User: The target is a DUF3859 domain-containing protein from Rhodobacterales.

Target sequence: MKHWLAIFSLITLPFAGQAAPDMVSSEIAAIEFGILCAPEAVSTSPAPNTLAGITHVIGDSPQFVANSQIVPAAFGVGFGVRSRARRAEGLDNVTIVITHPPMGDNGTTVQSYTTGIGGGGDGSFSFYQFDYAYELQTGPWSFTALRNGKPLYAVSFEVVAPETLPELAGVCGYVDLLS

Starting minibinder: MRRFRMDEELEEFLKAAMRELAEDGEKLRRFKNAIQALVAAFEADGDLTNEELREAAREVYEEIIEEAEEQ

Modelled complex:
Amino acid sequence: MKHWLAIFSLITLPFAGQAAPDMVSSEIAAIEFGILCAPEAVSTSPAPNTLAGITHVIGDSPQFVANSQIVPAAFGVGFGVRSRARRAEGLDNVTIVITHPPMGDNGTTVQSYTTGIGGGGDGSFSFYQFDYAYELQTGPWSFTALRNGKPLYAVSFEVVAPETLPELAGVCGYVDLLS
Amino acid sequence: MRRFRMDEELEEFLKAAMRELAEDGEKLRRFKNAIQALVAAFEADGDLTNEELREAAREVYEEIIEEAEEQ
Repeated sequence: MKHWLAIFSLITLPFAGQAAPDMVSSEIAAIEFGILCAPEAVSTSPAPNTLAGITHVIGDSPQFVANSQIVPAAFGVGFGVRSRARRAEGLDNVTIVITHPPMGDNGTTVQSYTTGIGGGGDGSFSFYQFDYAYELQTGPWSFTALRNGKPLYAVSFEVVAPETLPELAGVCGYVDLLS
Repeated sequence: MRRFRMDEELEEFLKAAMRELAEDGEKLRRFKNAIQALVAAFEADGDLTNEELREAAREVYEEIIEEAEEQ
């Protein structure tokens, strides 16, 4: 194996502080990304290519509490992407690929699931929420949306120790800043 | 674990794209981030080819460049 992946991994360090996607396709009419407070799920959907094996289905549109690509690794915190498709009927068969530092017993670095991107209203949300201690991995994370092998968007985040961002770590009210 | 082997055409495209983006560190960073995610997605899907990854990478490059030209 040529050093292909290692070459790309070496350049993530000066990323902090940027609030811009890495790319957005013309198929996407609107995009927003940042930190949100983990919403209550109304149900679950199977997601065999995730460590939890499910995704949470939410009933209400969550609101970003900060448009930040720097994320505190704290329970109750979520982060990710809202997007709306240019097509009024939306886009089906979208694969969301999330990359992150090694986590879990097998050192997993990639998780994915299939969803749609709506064409109206607030569009659709794809976010990760910190539910388990093994998920609190600091370092580079990314969200990529693909459809039929074509990229729709790519957004990078840096997850950091919550002590470095105390106002953001406590913004959701469920984070124990004193623990 | 599946491993995606990059062919010479893809490697040449990526090198050329990075050279063209080198004048703008932000665009270069965005391109590298997006390519890393694409490679991870393609490694997870054994039916995708070097040609398909090269075309996806080209689309990423074109979107980054087109955004700048709109400025």

Reply: Every structure and binding outcome here comes from a model, not a measurement.

User: How do binder swaps Met6 to Pro and Glu43 to Tyr look for binding?

Reply: Poor; predicted binding deteriorates. Neither this loop and helix 2 mutant nor the starting design docks convincingly, so contacts cannot explain it. The start remains the parent.

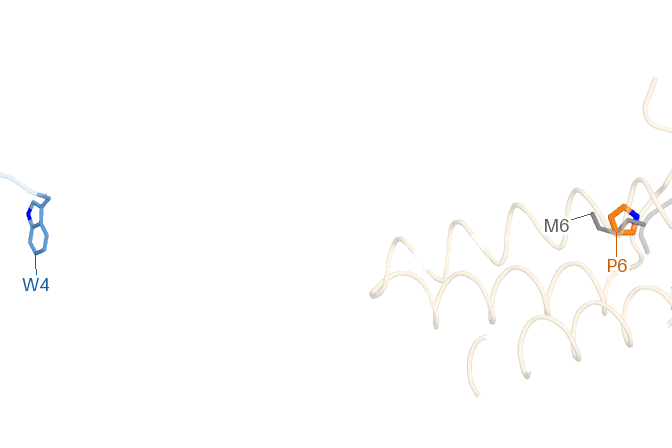
Met6 to Pro near target Trp4, with old side chains gray, new ones orange and target residues blue. Here and below, any dashes link polar atoms that lie close in one sampled model; the text counts only contacts that most of the models share.

User: Do Leu14 to Phe and Ala56 to Arg make the binder stick better?

Reply: No, modelled binding is worse. With larger side chains in helices 1 and 3, there is still no reliable pose to interpret.

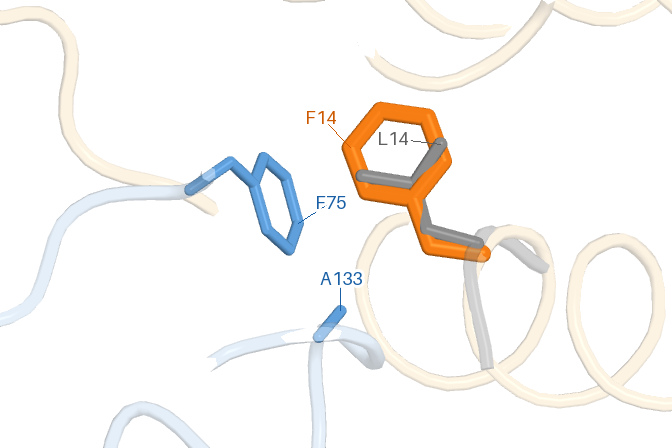
Leu14 to Phe near target Phe75 and Ala133, with the old binder laid onto the new pose.

User: Should Ala41 to His and Asp45 to Thr go into affinity maturation?

Reply: Yes; they boost predicted binding greatly, and this becomes the parent. A defined pose appears, with helix 2 resting His41 against target Val97 while Thr45 grazes target Asn49. Histidine's ring may cover the valine as alanine cannot, though either swap could be responsible.

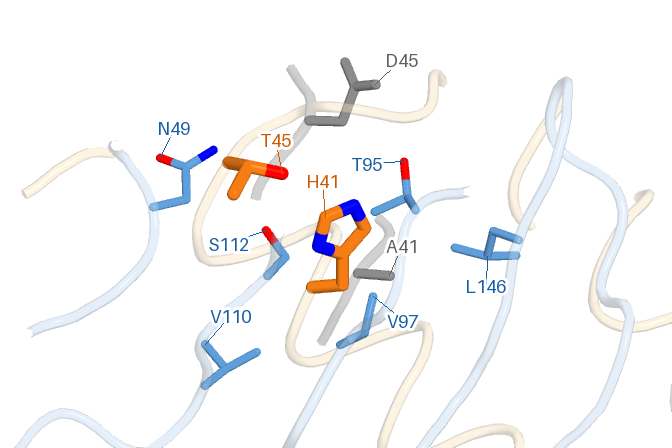
Ala41 to His and Asp45 to Thr, with target Asn49 and Val97.

User: With Asn33 to Phe, Val60 to Ala and Glu62 to Asp, is the mutant stronger or weaker than the parent?

Reply: Much weaker in the prediction, with no dependable pose. Phenylalanine cannot make Asn33's hydrogen bond to target Ser156, and alanine offers less than Val60 to target Met23 and Pro151. Glu62 has no lasting contact to lose.

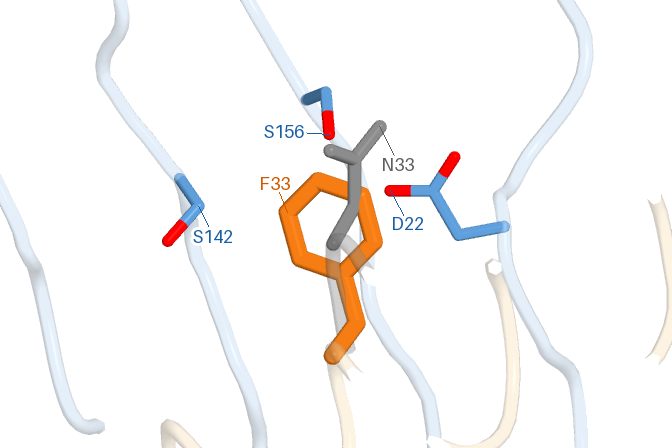
Asn33 to Phe, with target Asp22, Ser142 and Ser156.

User: Pick the word for Lys32 to Glu with Phe42 to Ala: stronger or weaker?

Reply: Stronger, as modelled, and both carry forward in a new parent. Glu32 brushes target Ile11, whereas the lysine has no steady partner. Position 42 stays off the target either way, so these helix 2 contacts explain little of the gain.

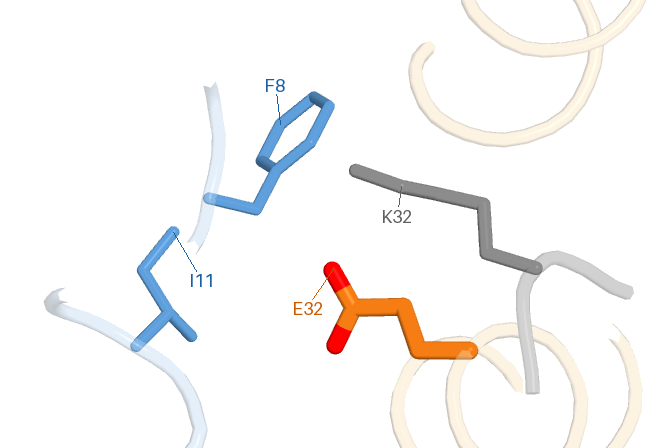
Lys32 to Glu, with target Phe8 and Ile11.

User: How do Arg29 to Glu and Asn33 to Asp look?

Reply: Very poor; predicted binding falls sharply and the pose becomes uncertain. In the parent, Arg29 lies against target Phe15 and Asn33 bonds to target Ser156. Added negative charge may be unwelcome near target Asp22.

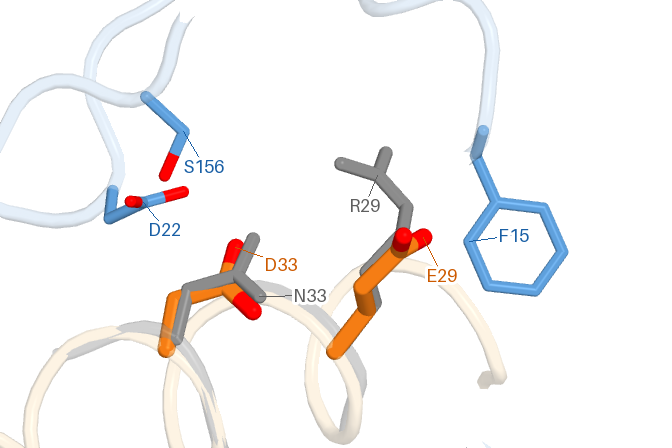
Arg29 to Glu and Asn33 to Asp laid onto the parent's pose, with target Phe15, Asp22 and Ser156.

User: Do Leu14 to Trp and Ala40 to Phe improve binding?

Reply: No, computed binding is far worse, without a settled pose. The parent's Leu14 meets target Trp4 and its Ala40 meets target Val110. Large rings may overcrowd either spot.

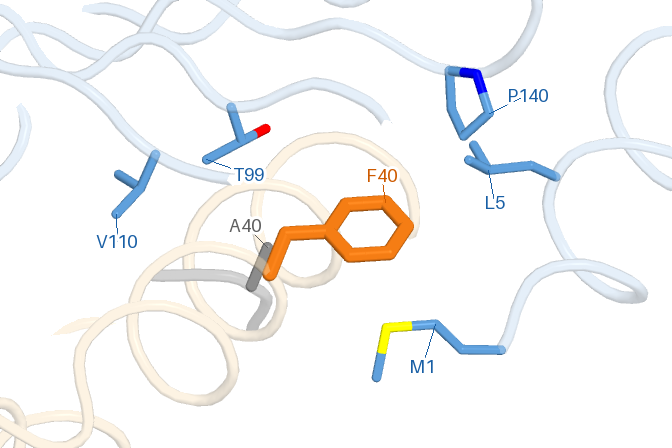
Ala40 to Phe, with target Thr99, Val110 and Pro140.

User: Should Leu14 to Phe, Asn33 to His and Ile64 to Glu go forward?

Reply: No; they badly undermine predicted binding, and no clear pose survives. They alter the binder's contacts with target Trp4 and Ser156. Ile64 only skims target Asp22, but a glutamate there could repel it.

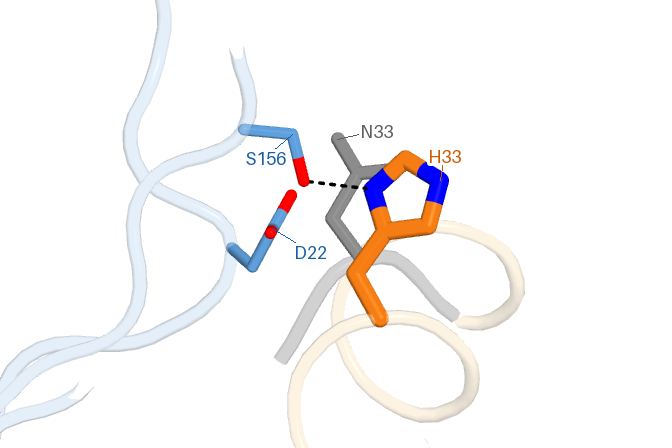
Asn33 to His, with target Asp22 and Ser156.

User: Which describes Asn33 to Lys with Glu59 to Tyr, a stronger binder or a weaker one?

Reply: A far weaker one, by prediction. Tyr59 keeps the packing on target Lys150 and Pro151, reaches target Met23 and hydrogen-bonds to target Ser25, but gives up Glu59's salt bridge to Lys150. Lys33 merely grazes target Asp22 and Ser156, losing the hydrogen bond. Broader contact apparently cannot offset these polar losses.

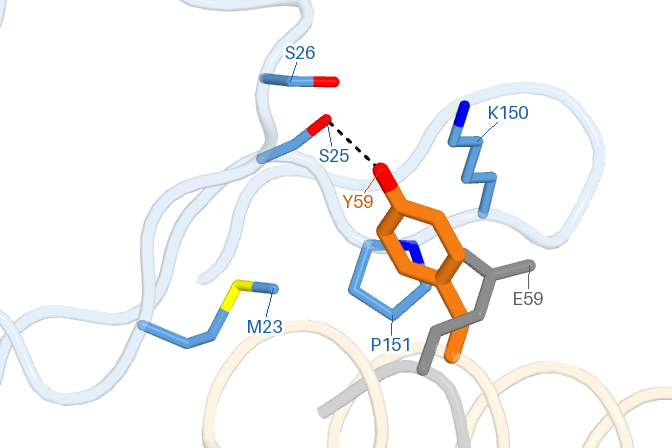
Glu59 to Tyr, with target Met23, Ser25, Lys150 and Pro151.

User: Arg29 to Phe with Ala56 to Val: stronger or weaker?

Reply: Much weaker, the model says, with no trustworthy pose. Arg29's contact with target Phe15 may depend on its flexibility, or branched valine may not fit where Ala56 sits against target Pro151.

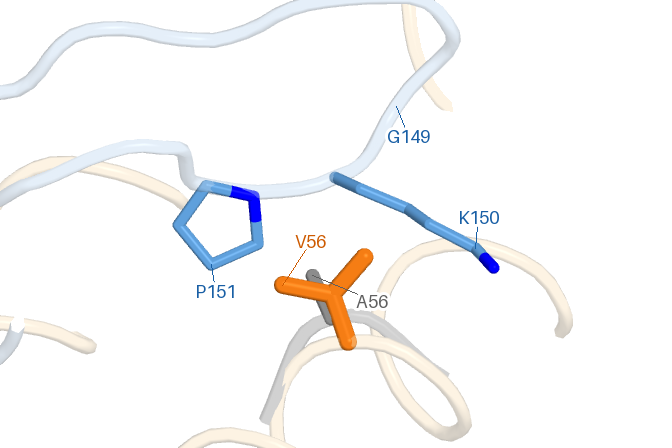
Ala56 to Val, with target Gly149, Lys150 and Pro151.

User: How do Asn33 to Pro and Glu43 to Tyr look?

Reply: Very poor; modelled binding drops steeply and docking is unresolved. Proline removes the bond to target Ser156 and may distort helix 2. Glu43 has no stable target contact in this parent.

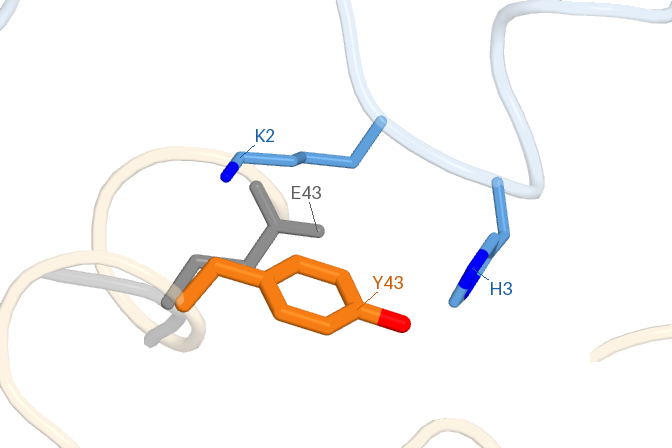
Glu43 to Tyr laid onto the parent's pose, with target Lys2 and His3.

User: Do Val39 to Leu, Ala40 to Trp and His41 to Thr help it stick?

Reply: No, predicted binding is far worse, with no firm pose. Val39 has no steady partner here, but tryptophan may crowd target Val110, and threonine may fall short of target Val97, which His41 reaches.

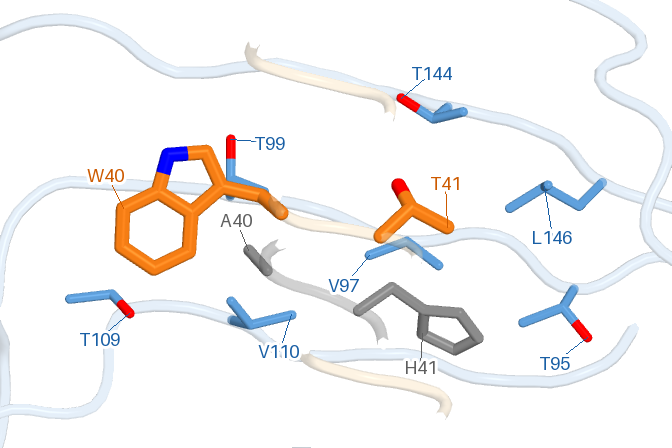
Ala40 to Trp and His41 to Thr, with target Val97 and Val110.

User: Should Met6 to Ala, Met18 to Lys and Asn33 to Glu go in?

Reply: No; expected binding suffers greatly and the pose is doubtful. Alanine trims the side chain lying on target Trp4, and glutamate replaces the amide bonded to target Ser156. Met18 makes no consistent target contact in this parent.

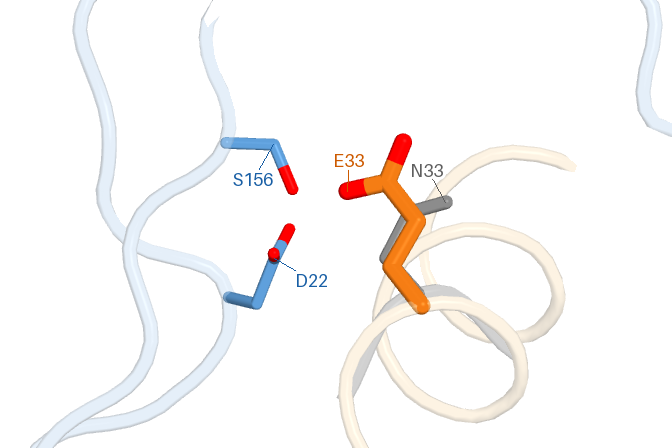
Asn33 to Glu laid onto the parent's pose, with target Asp22 and Ser156.

User: Is Leu14 to Phe with Ile64 to Val stronger or weaker than the parent?

Reply: Weaker, as computed. Position 14 shifts from target Trp4 to target Ile7, while Val64 still just skims target Asp22. Binder Asn33 gains a hydrogen bond and packing with Asp22, but binder Arg30 loses its bond to that residue's backbone, perhaps an unfavorable exchange.

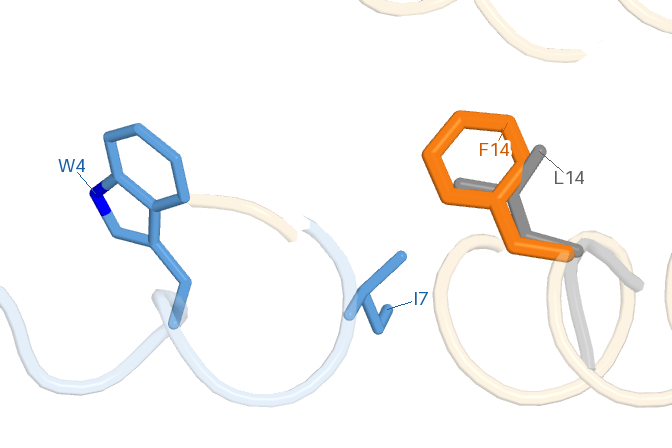
Leu14 to Phe, with target Trp4 and Ile7.

User: Pick the word for Met18 to Phe, Glu23 to Gly and Asn33 to Asp: stronger or weaker?

Reply: Weaker by a wide predicted margin, with no credible pose. Of the replaced residues, only Asn33 steadily engages the target. Aspartate matches its size but cannot donate a side-chain hydrogen bond, which may matter at target Ser156.

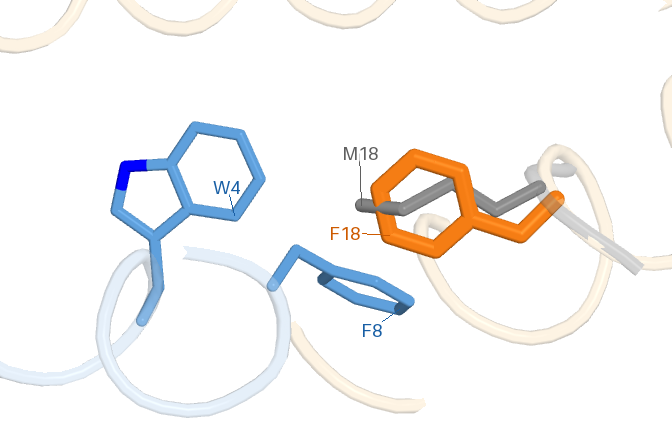
Met18 to Phe laid onto the parent's pose, with target Trp4 and Phe8.

User: How do Met18 to Tyr and Arg30 to Pro look?

Reply: Very poor; predicted binding deteriorates greatly. Tyr18 gains contact with target Phe8. Pro30 still touches target Asp22 but cannot make arginine's hydrogen bond to its backbone, and may strain helix 2.

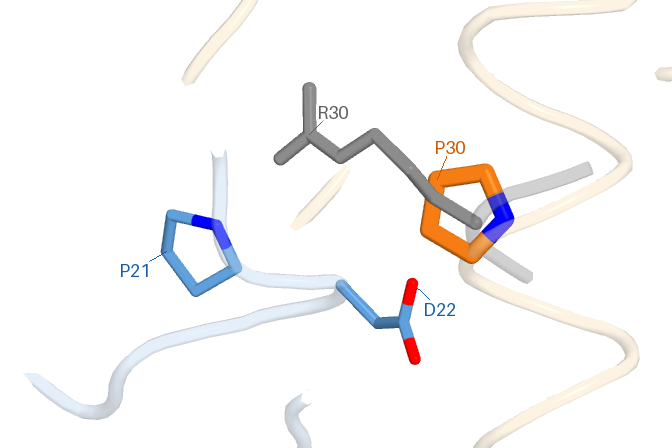
Arg30 to Pro, with target Pro21 and Asp22.

User: Do Ile35 to Val, Leu38 to Ile and Glu59 to Asp make it stick better?

Reply: Yes, predicted binding improves, and all are kept. Val35 meets target Phe8, which the isoleucine does not. Ile38 adds target Thr144 to the existing contact with target Leu146. Asp59 packs less on target Lys150 but retains the salt bridge and the contact with target Pro151. Elsewhere, binder Glu43 now packs and hydrogen-bonds with target Trp4, and binder Leu48 meets target Gly149. These conservative swaps may refine the fit, though none is isolated.

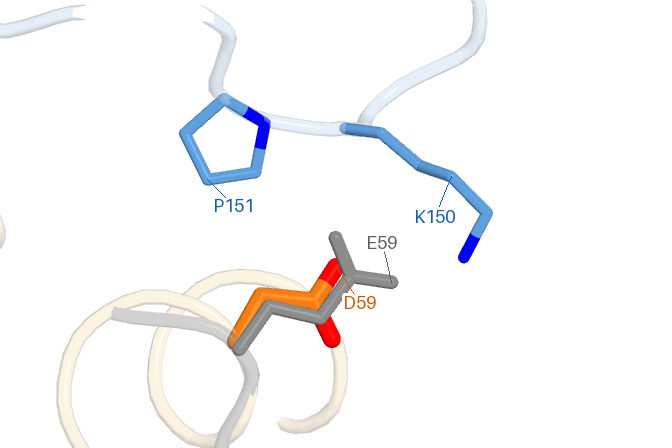
Glu59 to Asp, with target Lys150 and Pro151.

User: Which design is best overall?

Reply: That last mutant, predicted to bind far better than the start, with a confidently modelled interface. It carries Glu32, Val35, Ile38, His41, Ala42, Thr45 and Asp59.

Final sequence: MRRFRMDEELEEFLKAAMRELAEDGEKLRRFENAVQAIVAHAEATGDLTNEELREAARDVYEEIIEEAEEQ

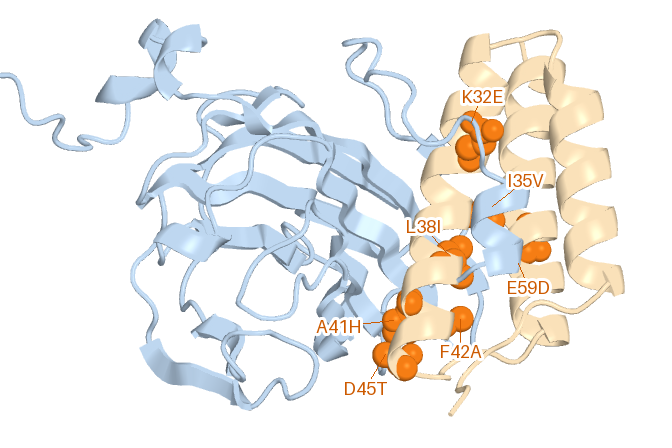
The final complex, target pale blue and binder pale orange, with side chains that differ from the start as orange spheres.

User: What does this target want from a binder?

Reply: The predictions favor close packing by moderately sized side chains, supported by specific polar bonds. Swaps always come in groups, so each preference is an inference.

On the target's strands, binder helix 2 supplies branched Ile38 for Thr144 and Leu146, small Ala40 for Val110, and the His41 ring for Val97. The target's helical Trp4, Ile7 and Phe8 take mostly nonpolar contacts from binder Met6, Met18, Val35 and Val39, joined by Glu32 and Glu43. From helix 3, Ala56 and Val60 cover target Pro151, and Val60 and Glu63 meet target Met23.

The favored polar partners are Asn33 for target Ser156, an acid at 59 for target Lys150, and arginines at 29 and 30 for target Asp22, the former making a salt bridge and the latter bonding to its backbone.

The predictions argue against replacing binder Asn33, since every mutant that does so fares far worse. They also disfavor aromatics at 14 or 40, bulk at 56, prolines in helix 2, and trading the salt bridge at 59 for extra packing.